# Nanobody mutations against a DUF402 domain-containing protein

The target is a DUF402 domain-containing protein from Actinomycetes.

Target sequence: MSDRRWRPGETVVERFHRPDGSIGQIHPLRVLEDDGRVLLAWLPAGTPIVGSRLADGRLMRDAPLEQRFRIPRVPVADSWHGASTLRRIPEDEWSSVWWFFDLEGRFKNWYVNLEIPLGRTPGAVDRIDGVLDVVVERDGSWRWDDEDEAEAALEVGRLTLDQFDRLRAEGERIGALAERGAYPFDGTGTDFRPDAGWPAPELPAELSPRSGGGSAPARR

Starting nanobody, numbered sequentially along the chain: EVQLVESGGGVVQPGGSLRLSCAASGFIESILLAYWYRQAAGIERELIADITSGGTTDYVDSVKGRFTISRDNSENTMYLQMNSLRAEDTGLYYCAALIALVDDPSDFYWGQGTLVTVSS

Co-folded model of the target and the binder:
Amino acid sequence: MSDRRWRPGETVVERFHRPDGSIGQIHPLRVLEDDGRVLLAWLPAGTPIVGSRLADGRLMRDAPLEQRFRIPRVPVADSWHGASTLRRIPEDEWSSVWWFFDLEGRFKNWYVNLEIPLGRTPGAVDRIDGVLDVVVERDGSWRWDDEDEAEAALEVGRLTLDQFDRLRAEGERIGALAERGAYPFDGTGTDFRPDAGWPAPELPAELSPRSGGGSAPARR
Amino acid sequence: EVQLVESGGGVVQPGGSLRLSCAASGFIESILLAYWYRQAAGIERELIADITSGGTTDYVDSVKGRFTISRDNSENTMYLQMNSLRAEDTGLYYCAALIALVDDPSDFYWGQGTLVTVSS
Repeated sequence: MSDRRWRPGETVVERFHRPDGSIGQIHPLRVLEDDGRVLLAWLPAGTPIVGSRLADGRLMRDAPLEQRFRIPRVPVADSWHGASTLRRIPEDEWSSVWWFFDLEGRFKNWYVNLEIPLGRTPGAVDRIDGVLDVVVERDGSWRWDDEDEAEAALEVGRLTLDQFDRLRAEGERIGALAERGAYPFDGTGTDFRPDAGWPAPELPAELSPRSGGGSAPARR
Repeated sequence: EVQLVESGGGVVQPGGSLRLSCAASGFIESILLAYWYRQAAGIERELIADITSGGTTDYVDSVKGRFTISRDNSENTMYLQMNSLRAEDTGLYYCAALIALVDDPSDFYWGQGTLVTVSS
């Protein structure tokens, strides 16, 4: 059921599910617009999130590629660093588009997170991260990101062949939009400034991780 | 393990030049955004320049025209060329990067800093 509609100024979370049904990262978002199909929302840099570590305590980026899909993950308290993001999250498309803004508020480029939509629940938009991604530059040039990781994900069953093919097709569709300068790559949103009266979104207290001493907490 | 390591700092006279380097090592996937920050004593760390993976650059007004950020994707290295240095440019210079991660949203990484002292 995907007819839930949030109002400007509300806080919702984006939950990144794993194929085994566990929850990966959780990002609180400030709703800007929502027509029930497309959520437009804001995540400022510095916002507390639920991040992930491997159950052995390493960050994902510190483990060899072949281990990242095999070692269980645990939720950890973290912050969204480095760039504030405006995000377009559609219920019926296998991607979300993130406008990256530096800490001075200048638009930089787009990151297109390829995702499998899972619909909405109260207070959440639910997605499976597709591993494969697209980067779009201001001039409309674009490239794949993480292709070798997506191929590794296919080999170990993190992605099915059908999912991999659909994610790749979505990335090609996005690339074609970028090359034509079509929405969302037409300059819309690139001058966005957050409302000074809206605080940073907050994680709901029930979603905050417990002490993370190397044990995987039960996800609920 | 991923590390960002700055080098090239030192003592230089006003009007001089320095070139800072930042080398990324470890299992580096993709650097989406790369940055140079600086921190003078008693002041919050400030962004001074950044560069996208496609080479688009931005600068704060205080360094525009004097500093140039660049990157070499084949060596996972970025640079800050600093010309016409002034005493107020003295501080610790940090590189930072927003790195695309497999199977999770991107993450941010800091270097340890390299000291630049501009004095006569």

Every structure and outcome here is a computed prediction, and binding has not been measured.

## Step 1: D103Y

D103Y, in CDR3, is predicted to be severely damaging. The aspartate forms salt bridges with target R18, R73 and R158, whereas the tyrosine variant cannot be placed reliably on the target. The ring may be too bulky for this site. The starting sequence remains the working design.

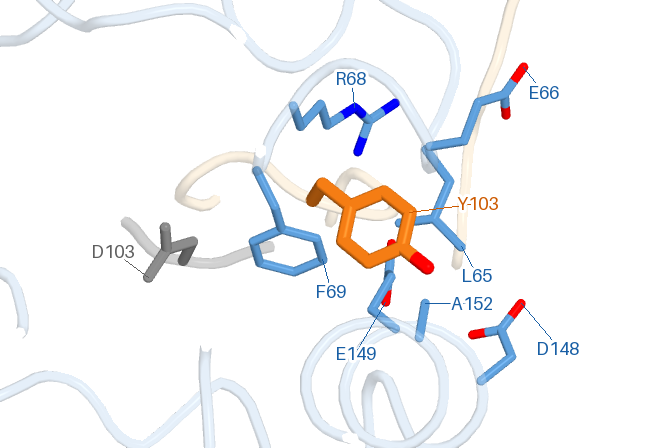
D103Y laid onto the earlier pose, with the old side chain gray, the new one orange, and target residues including R68, F69 and E149 blue. Throughout, dashed lines are the polar contacts of just the one model drawn; a bond that most other predictions lack is treated as absent in the text.

## Step 2: A100L

The CDR3 mutation A100L is predicted to be highly advantageous and enters the working design. Alanine only grazes target Y111 and D145, while leucine rests against the target's W80, F100 and Y111. The longer nonpolar side chain probably fills space among these aromatic rings. Binder L32 and L101 also gain contacts.

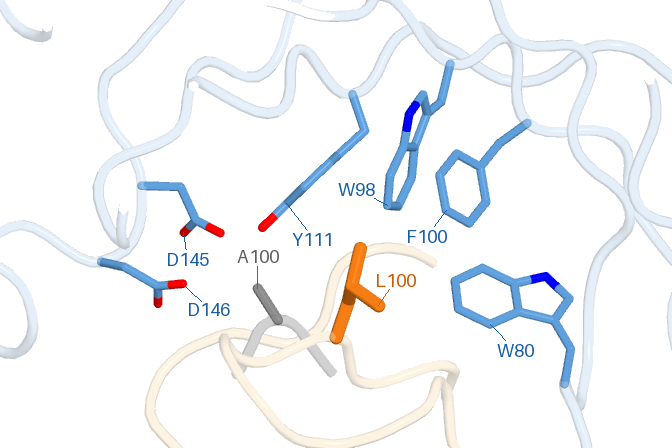
A100L among target W80, W98, F100 and Y111.

## Step 3: E29D

In CDR1, E29D is predicted to be tolerated, with no real change, so E29 stays. Both acids form a salt bridge with target R68 and lie near the target's acidic D148 and E149. Aspartate also approaches target D146, but the balance of attraction and repulsion seems similar.

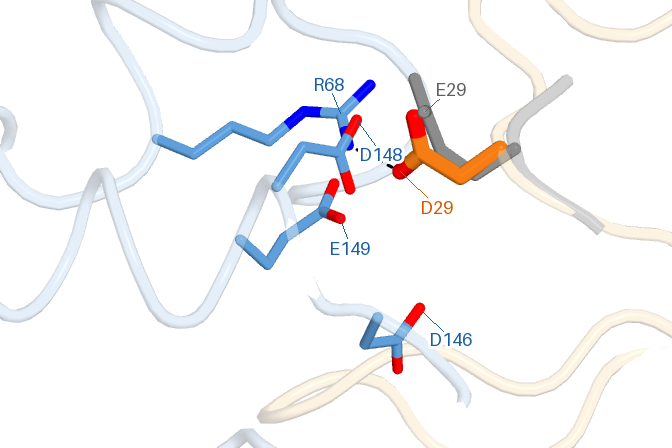
E29D with target R68, D146, D148 and E149.

## Step 4: F108L

An advantageous effect is predicted for F108L in CDR3, and it is carried forward. Both side chains lie against target G82. With leucine, binder S106 gains a backbone hydrogen bond to target H81, and binder Y35 meets target D102. The smaller residue may let its surroundings settle closer.

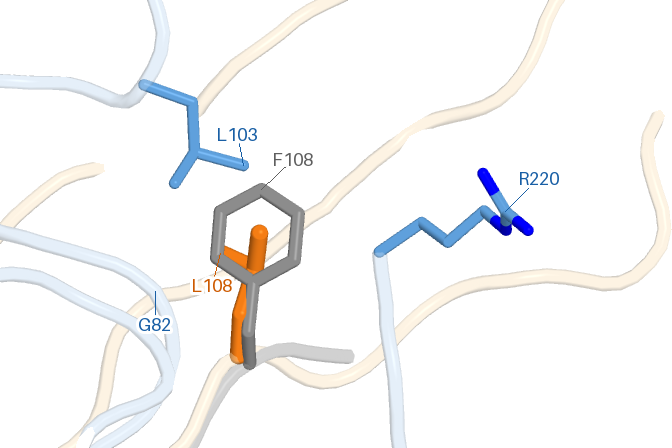
F108L beside target G82, L103 and R220.

## Step 5: D107S

D107S, also in CDR3, is predicted to be neutral and is not kept. Aspartate touches target H81 and pairs with target R219, while serine hydrogen-bonds to target R61. One polar interaction appears to compensate for the other.

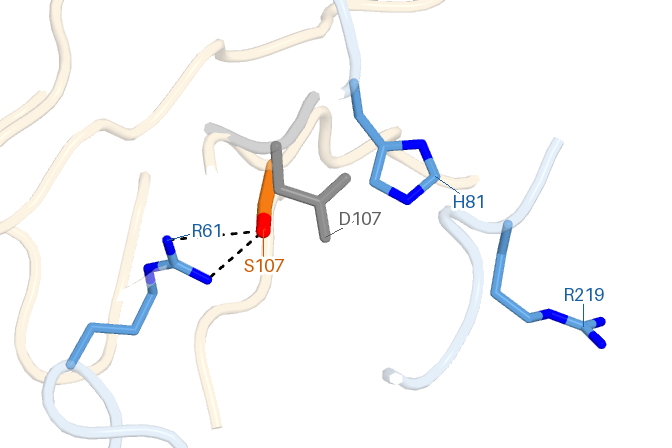
D107S with target R61, H81 and R219.

## Step 6: L108D

The prediction for L108D is strongly damaging, so leucine stays. Its contact with target G82 gives way to an aspartate that hardly reaches H81 or G82, and binder F27 loses target A63 and P64. A charge with no partner is probably a poor substitute for nonpolar packing here.

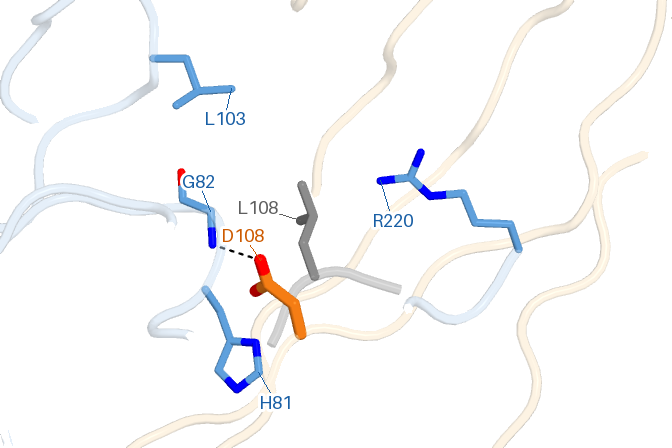
L108D near target H81, G82 and L103.

## Step 7: L108W

L108W is predicted to be very damaging as well. Tryptophan keeps leucine's contact with target G82 and adds target L103, but binder L100 loses target W80 and W98, and binder L32 loses target V135. The large ring seems to gain local contact at the expense of packing elsewhere.

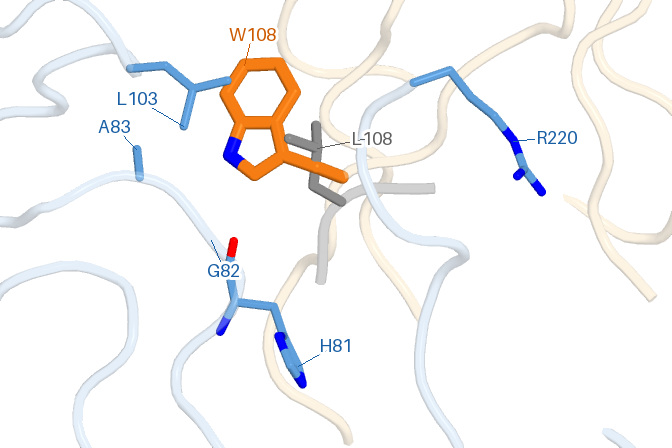
L108W with target G82, A83 and L103.

## Step 8: T52V

In CDR2, T52V is predicted to be damaging, and threonine is retained. Its hydroxyl hydrogen-bonds to target E137. Valine, similar in shape, touches target K108 and E137 but cannot make that bond, and binder T56 loses its own bond to E137. This suggests that the hydroxyl supports a small polar network.

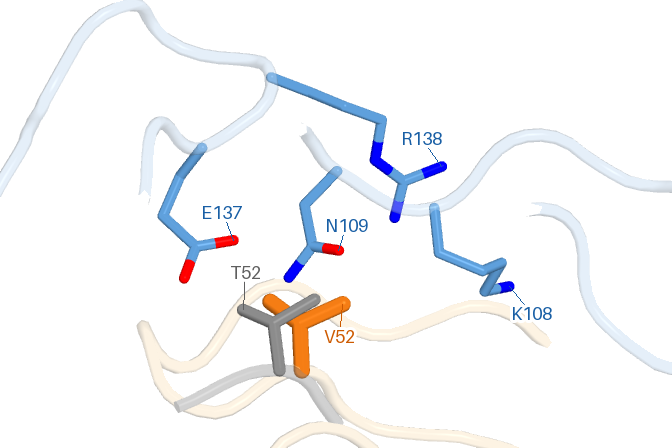
T52V beside target K108, N109 and E137.

## Step 9: S30V

The CDR1 mutation S30V is predicted to be tolerated, without a gain, and is set aside. Serine hydrogen-bonds to target D145, whereas valine only brushes target R143 and D145. This bond appears dispensable, though the contacts do not show why.

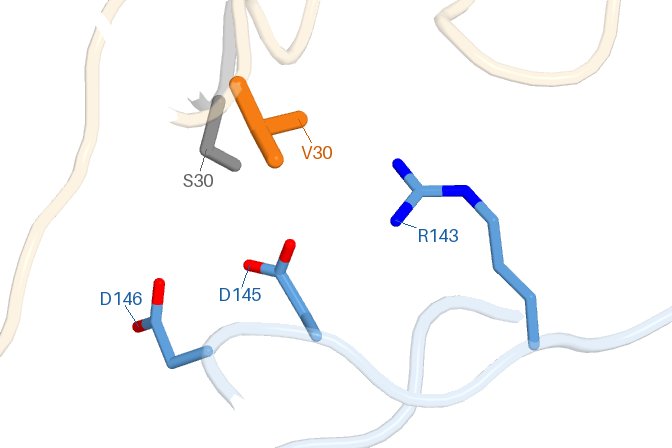
S30V near target R143, D145 and D146.

## Step 10: D103I

A severely damaging effect is predicted for D103I. In the working design, D103 lies against target M60 and R73, and its backbone bonds to target S52 and R73. With isoleucine, the backbone bonds to target Q25 instead, and binder D104 loses target Q25 and L59. The branched hydrophobic residue probably displaces the loop.

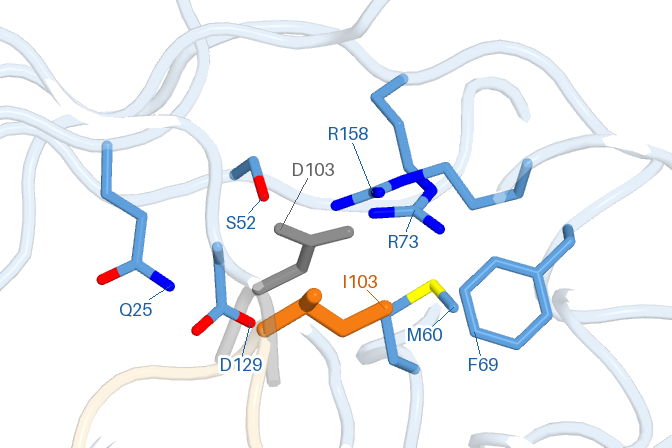
D103I with target Q25, S52, M60 and R73.

## Step 11: D104G

D104G, in CDR3, is predicted to be highly damaging. Aspartate forms salt bridges with target R61 and R73, hydrogen-bonds to the backbone of target M60 and R61, and nestles against target L59. Glycine keeps only a backbone bond to target Q25, which suggests that the acidic side chain anchors the loop.

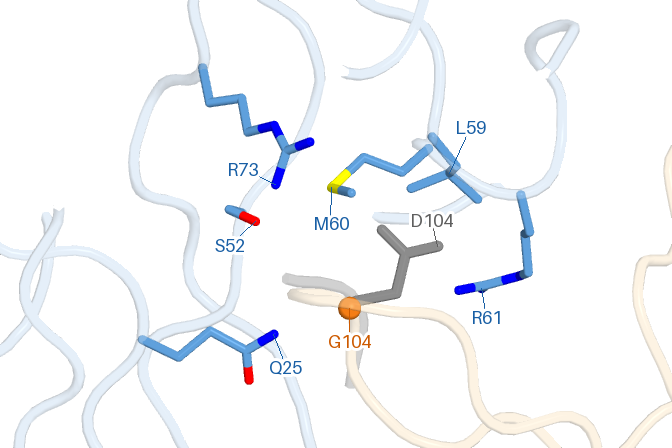
D104G among target Q25, L59, M60, R61 and R73.

## Step 12: D103G

D103G is predicted to be tolerated, leaving the outcome about level, and is not adopted. Glycine lacks aspartate's backbone bonds to target S52 and R73 and only skims the site. Set beside the tyrosine and isoleucine variants, this implies that avoiding bulk matters more here than keeping the charge.

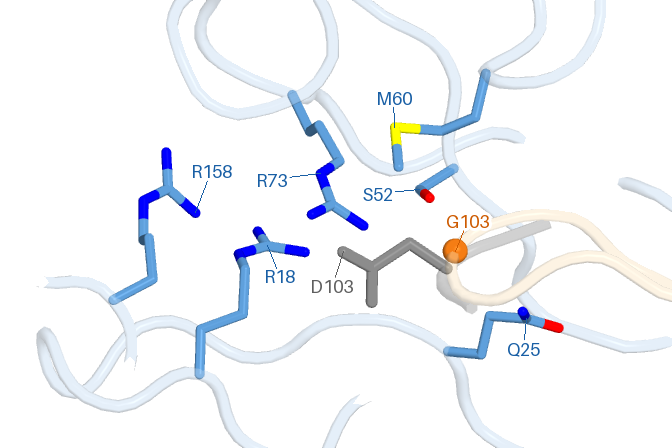
D103G with target Q25, S52, M60 and R73.

## Step 13: D50S

D50S, in CDR2, is predicted to be advantageous and joins A100L + F108L in the working design. Aspartate forms a salt bridge with target K108 but sits near the target's negatively charged D102. Serine still engages K108 through a hydrogen bond, so relief from repulsion plausibly outweighs the lost salt bridge.

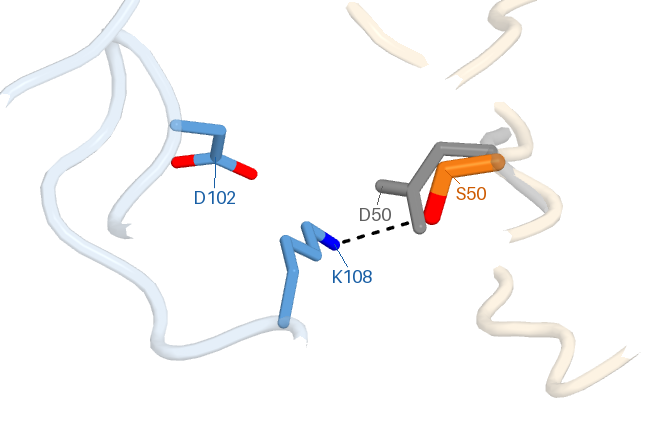
D50S with target D102 and K108.

## Step 14: D104G

Repeated on the updated working design, D104G is again predicted to be severely damaging. It removes the side chain that pairs with target R61 and R73, and this time the model finds no dependable placement for the nanobody. New contacts cannot be read, but the result fits an anchoring role for D104.

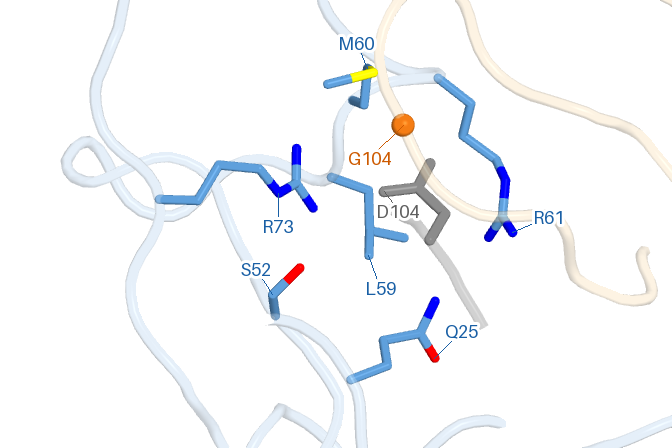
D104G laid onto the earlier pose, with target M60, R61 and R73.

## Step 15: L101I

For L101I in CDR3, the predicted effect is neutral, and leucine stays. Both isomers contact target M60 and R61. Isoleucine gives up target E149 while binder L100 regains target W98, apparently an even exchange.

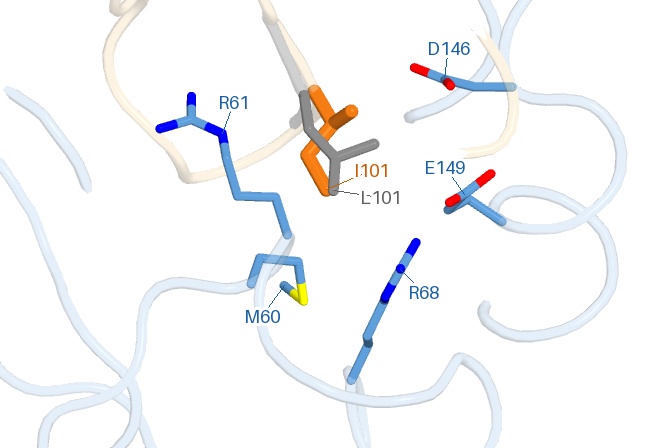
L101I beside target M60, R61 and E149.

## Step 16: D104L

D104L is predicted to be strongly damaging. Leucine keeps the backbone bond to target Q25 and meets target W98, but loses aspartate's contacts with target L59, M60, R61 and R73. As with glycine, the likely cause is loss of the carboxylate, which hydrophobic packing does not seem to replace.

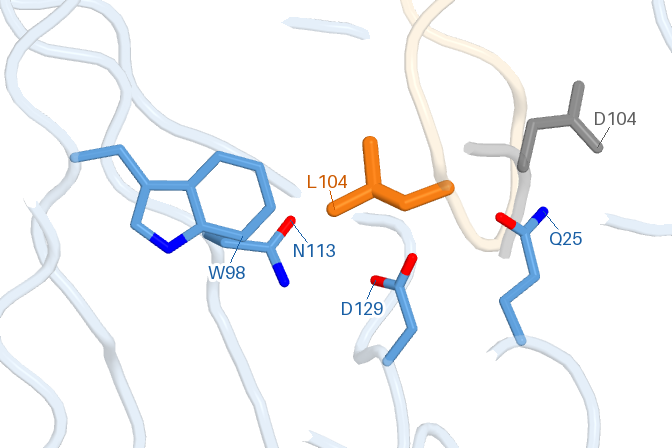
D104L with the old binder laid onto the new pose, showing target Q25, W98, N113 and D129.

## What this target wants from a binder

The best design of the series carries D50S + A100L + F108L. It ranks far above the start, and its interface is predicted with confidence.

Final sequence: EVQLVESGGGVVQPGGSLRLSCAASGFIESILLAYWYRQAAGIERELIASITSGGTTDYVDSVKGRFTISRDNSENTMYLQMNSLRAEDTGLYYCAALILLVDDPSDLYWGQGTLVTVSS

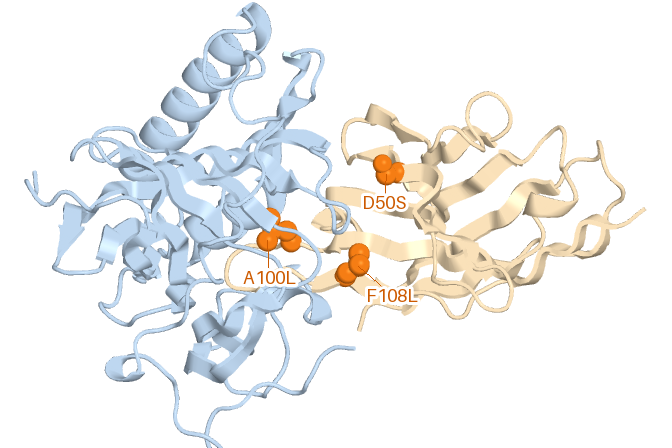
The final complex, with the target pale blue, the binder pale orange and the side chains of D50S + A100L + F108L as orange spheres.

CDR3 carries much of the modelled interface. The predictions favor leucine at binder position 100, against target W80, F100 and Y111, and aspartate at 104, paired with target R61 and R73. At binder 108, beside target G82, they prefer a medium-sized nonpolar residue, leucine. Binder 103 accepts aspartate or glycine.

In CDR2, the predictions favor small hydroxyl side chains: threonine at 52 to bond with target E137, and serine at 50 to reach target K108 without placing an acid beside target D102. Binder positions 29, 30, 101 and 107 each tolerate the one alternative tried.

The binder changes that the predictions disfavor are tyrosine or isoleucine at 103, glycine or leucine at 104, aspartate or tryptophan at 108, and valine at 52.